Target: carboxypeptidase regulatory-like domain-containing protein, from Pseudomonadota.

Target sequence: MTAGRRSLACGLAVIIGGLSTPALAHEPILKCVLLDPATVRCRGGYAEGETAQGERLEVIDHADRRLMAGKLGKDGTLTFVRPKGPYYVLFDVGPGHQAIVEHDEISLPRASDRARWVRK

Starting nanobody, numbered sequentially along the chain: QLQLVESGGGLVQAGGSMRLSCAASGFIDNYIMGWHRQAPGKQRELVAKILYGNIYYDDSVKGRFTISRDNTKNTVYLQMNSLKVEDTAVYYCAADDTTDSDEPPYWGQGTQVTVSS

Structures and effects on binding were all computed, not measured, with each call resting on how a prediction model rated the interface.

## Round 1: D100S

The CDR3 edit D100S left predicted affinity about unchanged. The backbone of D100 had hydrogen-bonded to target R119, whereas S100 lay against target T77 and hydrogen-bonded to it. One polar contact apparently made up for the other. The starting design remained the running best.

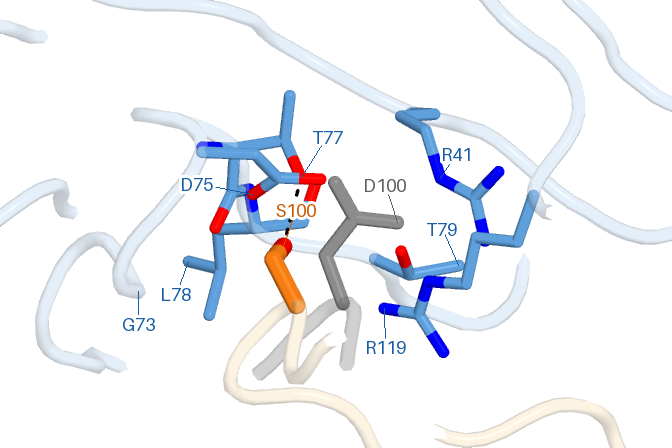
D100S, with the old side chain gray, the new one orange, and target residues including T77 and R119 blue. In every panel, a dashed line is a polar contact in that particular model; only those that persist from model to model count as bonds in the text.

## Round 2: I32R, K49T, D96Q

With one edit in each CDR, I32R, K49T and D96Q, the design ranked far lower. I32 had packed against target T79, F80 and V81, K49 had formed a salt bridge with target D36, and D96 had grazed target R41. The variant could not be placed reliably. Putting a charge on a largely nonpolar patch and removing the salt bridge were both plausible causes.

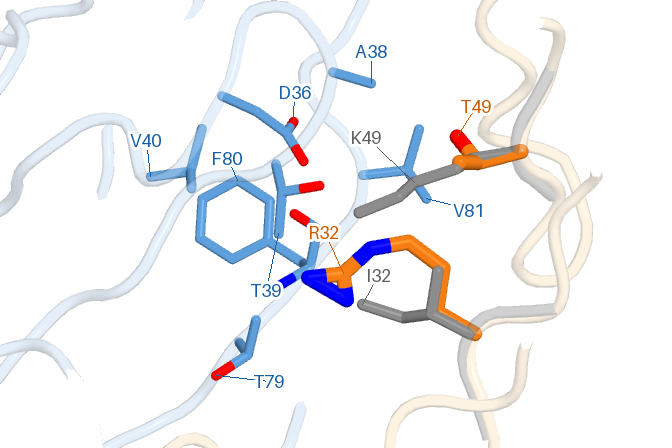
I32R and K49T overlaid on the earlier pose, near target D36, T39, F80 and V81.

## Round 3: D96L

With D96L in CDR3, predicted affinity rose sharply. The aspartate had only brushed target R41, while the leucine made light contact with target L35, T39, R41 and T79. A nonpolar side chain may have suited the carbon-rich parts of these residues and avoided the cost of partly burying a charge. This variant became the running best.

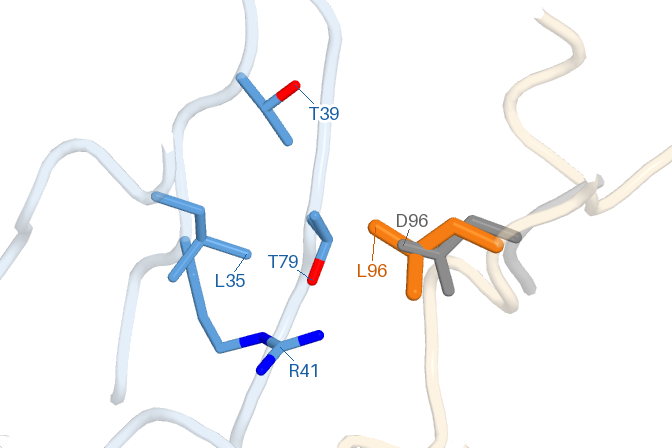
D96L beside target L35, T39, R41 and T79.

## Round 4: I50P, T98S, T99I

I50P in CDR2, with T98S and T99I in CDR3, underperformed badly in silico. No dependable pose emerged. T98 had packed against target T79 and shared a backbone-to-backbone hydrogen bond with it, while I50 and T99 had made only glancing contacts. Proline could have distorted the CDR2 strand, but the edits were not tested separately.

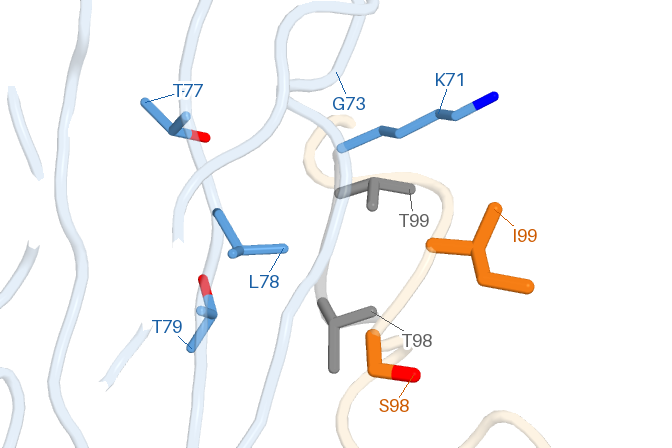
T99I and T98S near target G73, T77 and T79.

## Round 5: S101A

S101A, in CDR3, ranked level with the running best and was not kept. Alanine lost the serine's side-chain hydrogen bond to target D75 but retained the backbone bond to that residue and the packing against target R41. The hydroxyl therefore seemed dispensable.

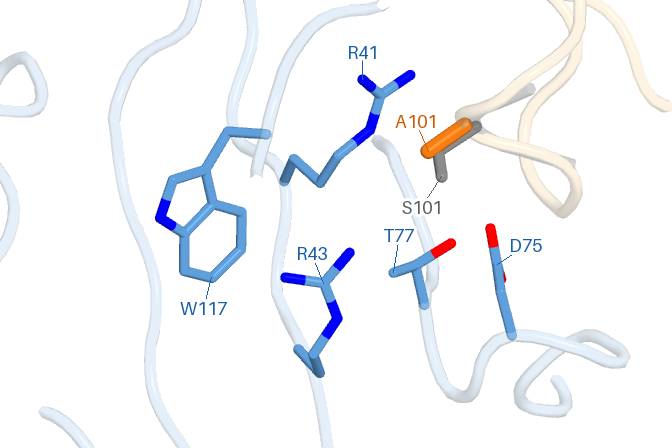
S101A with target R41, R43 and D75.

## Round 6: L51Y, N54S, T99G

Together, L51Y and N54S in CDR2 and T99G in CDR3 were expected to hurt binding greatly. L51 had rested on target F80 and V81, and N54 on V81, but the variant had no trustworthy placement. Tyrosine may have crowded that patch, or glycine may have loosened CDR3.

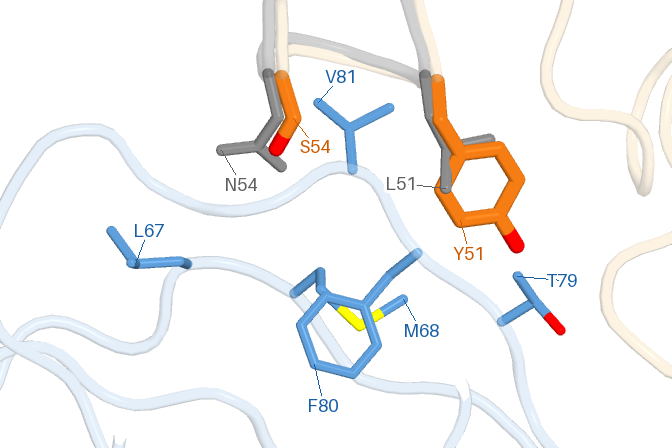
L51Y and N54S near target M68, F80 and V81.

## Round 7: Y56M, S101R, P104N

Y56M in CDR2, combined with S101R and P104N in CDR3, sent predicted affinity steeply down. Y56 had covered target P37 and A38, S101 had sat against target R41, and P104 had skimmed target R119. The new pose was too uncertain to read. An arginine beside R41 could have been repelled, though losing the aromatic ring or the proline might have mattered as much.

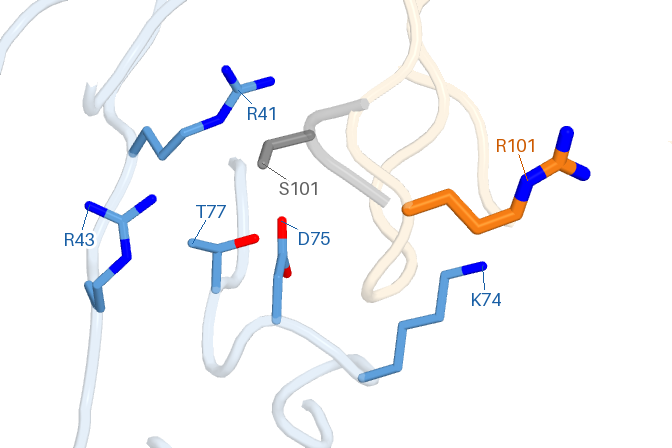
S101R superimposed on the earlier pose, with target R41, R43 and D75.

## Round 8: I55P, L96I, P104L

The variant carrying I55P in CDR2 and L96I and P104L in CDR3 ranked much lower. P55 kept faint contacts with target V81 and K84, and L104 grazed target R119 and K120, but I96 held none of the leucine's contacts steadily. New contacts from binder Y52 and N54 did not rescue it. Either the altered branching at 96 or backbone changes from the proline edits could have been responsible.

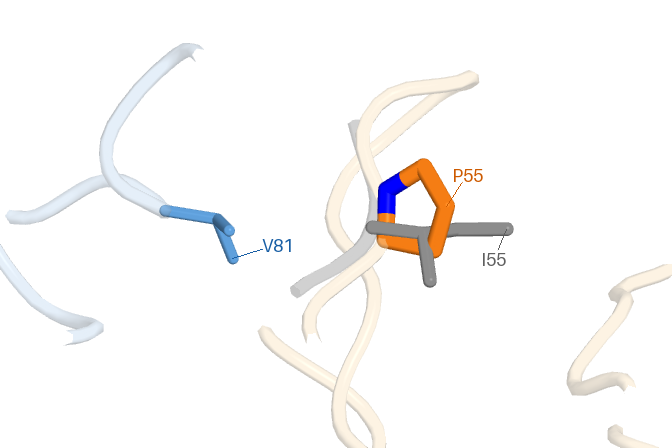
I55P next to target V81.

## Round 9: I55A, Y56F, S101T

After I55A and Y56F in CDR2 plus S101T in CDR3, predicted affinity fell. F56 still lay on target P37 and A38. T101 kept a side-chain hydrogen bond to target D75 but lost the backbone one, and A55 no longer reached target K84. Elsewhere, binder K49 came off target A38, while binder D102 gained a salt bridge to target K74. The decline could not be assigned to one edit.

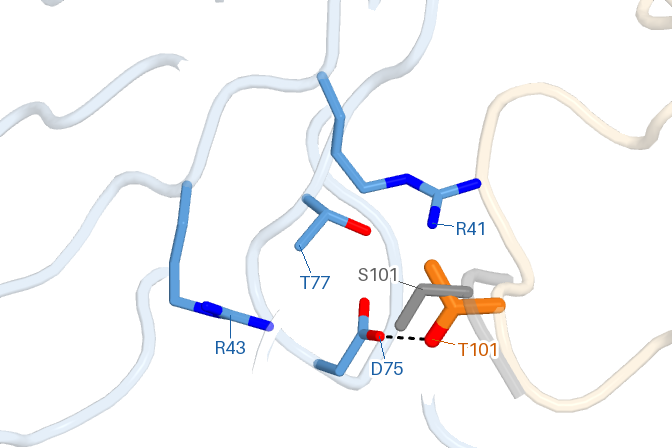
S101T among target R41, R43, D75 and T77.

## Round 10: I32V, G53E, L96K

I32V, G53E and L96K, spread over the three CDRs, heavily underperformed the running best in silico. No convincing complex was predicted. Valine shortened a side chain that had packed against target T79 to V81, glutamate replaced a glycine with no steady contact, and lysine put a positive charge near target R41. The lysine was a reasonable suspect given round 3, but was not isolated.

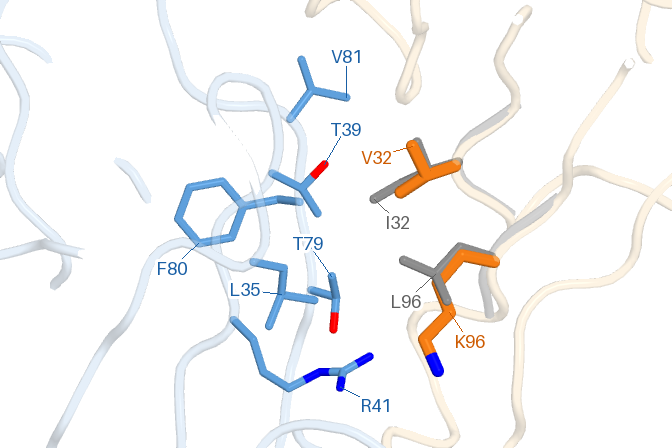
I32V and L96K overlaid on the earlier pose, near target L35, R41, T79 and V81.

## Round 11: I32Y

On its own, the CDR1 edit I32Y ranked far lower. Isoleucine had fitted against target T79, F80 and V81, whereas the tyrosine variant found no reliable pose. This suggested too little room there for a large aromatic ring.

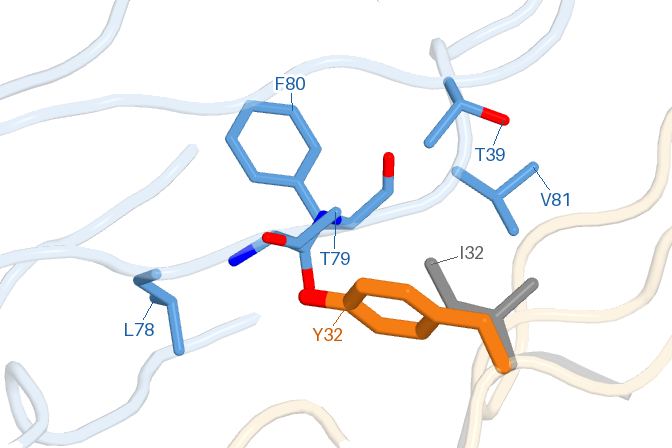
I32Y laid onto the earlier pose, with target T79, F80 and V81.

## Round 12: P104A

P104A in CDR3 was expected to hurt binding. Both residues only brushed target R119, and binder Y52 and N54 even gained contacts with target M68 and L67, respectively. The contacts did not explain the loss. Proline's rigidity may have helped hold the loop in shape.

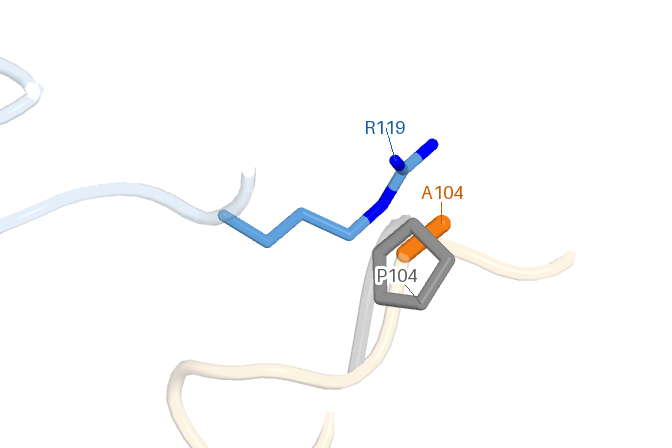
P104A beside target R119.

## Round 13: Y56P, S101F, P104L

Combining Y56P in CDR2 with S101F and P104L in CDR3 caused a large fall in predicted affinity. The variant's position on the target was unresolved. The edits removed the ring lying on target P37 and A38, added bulk beside target R41 and D75, and again replaced P104, so any of them could have contributed.

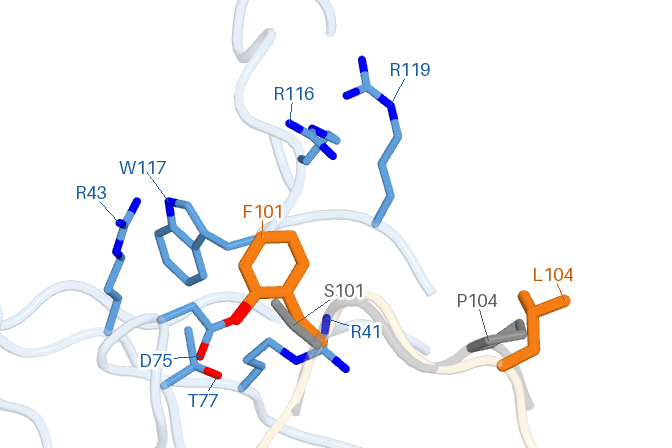
S101F and P104L near target R41, D75, W117 and R119.

## Round 14: K49N

The single CDR2 edit K49N underperformed in silico. Lysine had made a salt bridge to target D36, a hydrogen bond to T39 and a packing contact with A38. The shorter, neutral asparagine merely grazed target A38, T39 and V81. Binder Y52 and N54 picked up contacts, but these apparently could not replace the lysine's reach and charge.

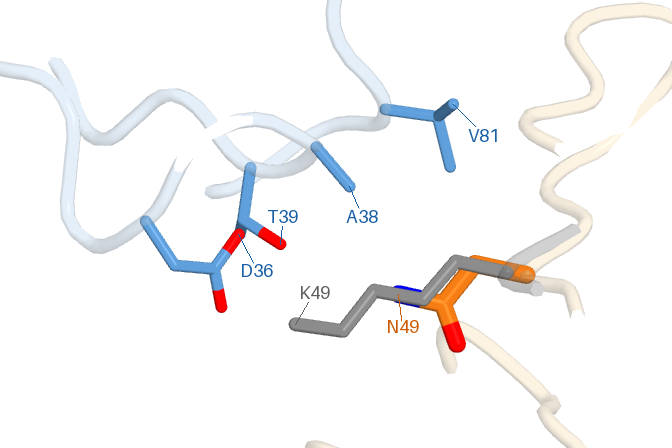
K49N with target D36, A38, T39 and V81.

## Round 15: I50L, L51D, P104A

I50L and L51D in CDR2, together with P104A, ranked far below the running best. L50 and A104 remained marginal contacts. D51 stayed against target V81 and hydrogen-bonded to its backbone, but lost the leucine's packing on target F80. Binder K49 also left target A38, while binder N54 reached target P83. A carboxylate probably suited the hydrophobic patch poorly, although P104A had already been costly alone.

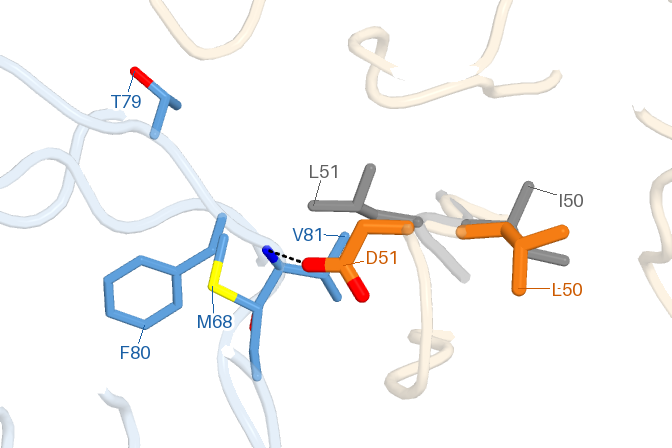
L51D and I50L near target M68, F80 and V81.

## Round 16: D97K

The CDR3 edit D97K raised predicted affinity. Aspartate had lightly touched target R41 and T79, and lysine touched only T79, so direct contacts offered little explanation. Nearby, binder T99 settled onto target G73, binder T98 lost its packing on target T79, and binder D102 no longer sat close to the like-charged target D75. The benefit may have come from a loop adjustment that eased this repulsion. D97K joined D96L in the running best.

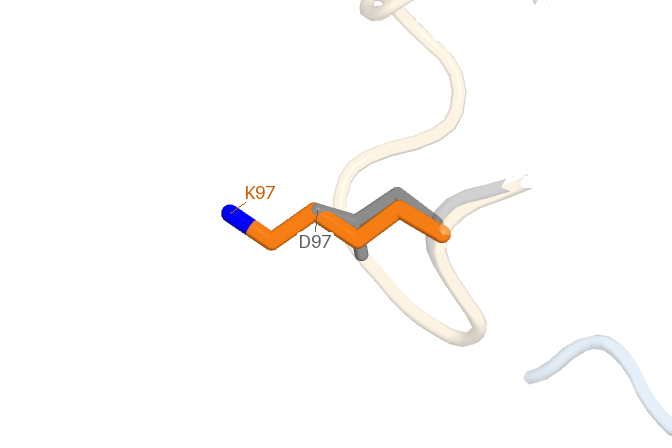
D97K in close-up, with no target residue near enough to be drawn.

## Round 17: I32V, D100N, S101A

I32V in CDR1, with D100N and S101A in CDR3, outperformed the running best in silico. V32 only skimmed target T79 and V81. Position 100 traded packing on target K74 for a backbone hydrogen bond to target T77, A101 stayed on target R41 and D75, and binder T98 gained another backbone bond to target T79. CDR3 may have seated better, but no single edit could be credited. All three were carried forward, and the result suggested that I32V had not been the main problem in round 10.

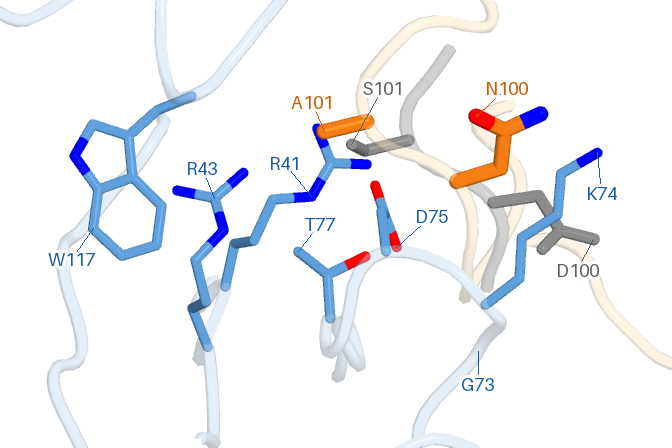
S101A and D100N with target R41, K74, D75 and T77.

## Round 18: A101Q

After A101Q in CDR3, the design ranked lower. Glutamine kept the alanine's contacts and added packing on target W117 and hydrogen bonds to target R43 and the R116 backbone. The longer contact list did not account for the drop. Confining a flexible polar side chain may have cost more than those bonds returned.

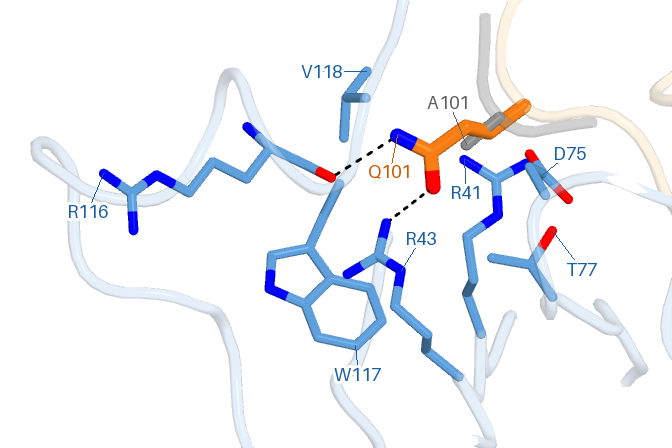
A101Q among target R41, R43, R116 and W117.

## Round 19: N54F

N54F in CDR2 was expected to neither help nor hurt appreciably. Phenylalanine kept the asparagine's contact with target V81 and extended to target L67 and M68, while binder framework residue L46 lost its packing on target A38. The gain and loss may have cancelled, and the edit was not kept.

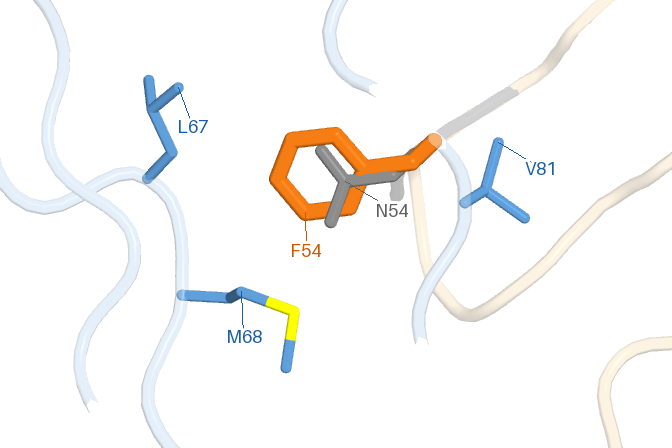
N54F beside target L67, M68 and V81.

## The overall best

The design from round 17 was the overall best. It carried I32V, D96L, D97K, D100N and S101A, ranked far higher than the start, and had a confidently predicted interface.

Final sequence: QLQLVESGGGLVQAGGSMRLSCAASGFIDNYVMGWHRQAPGKQRELVAKILYGNIYYDDSVKGRFTISRDNTKNTVYLQMNSLKVEDTAVYYCAALKTTNADEPPYWGQGTQVTVSS

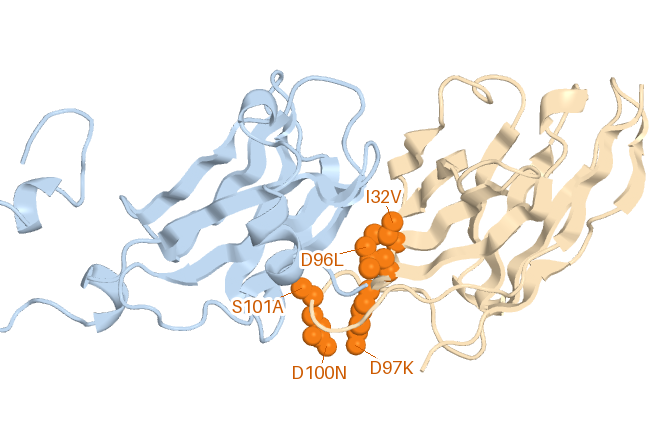
The whole final complex, with the target pale blue, the binder pale orange and side chains that differ from the start as orange spheres.

## What the predictions favored

The predictions favored a CDR3 held largely through its backbone: K97 bonded to target R41, T98 to target T79, N100 to target T77, A101 to target D75 and D102 to target R119. The clearest side-chain preferences were leucine over aspartate at binder position 96 and lysine over aspartate at 97. Position 101 fared best with a small residue, serine or alanine, and 104 with proline.

In CDR2, the predictions favored a long, positive K49 opposite target D36. The best design also kept hydrophobic L51 on target F80 and aromatic Y56 on target P37 and A38, though these were only ever edited in combination. Binder position 54 accepted asparagine or phenylalanine, and 32 in CDR1 accommodated isoleucine or valine.

The single edits argued against tyrosine at 32, glutamine at 101, and losing K49 or P104. Combined edits warned less directly against prolines in CDR2 and charges at 32, 51 or 96. Extra contacts alone did not reliably raise predicted affinity.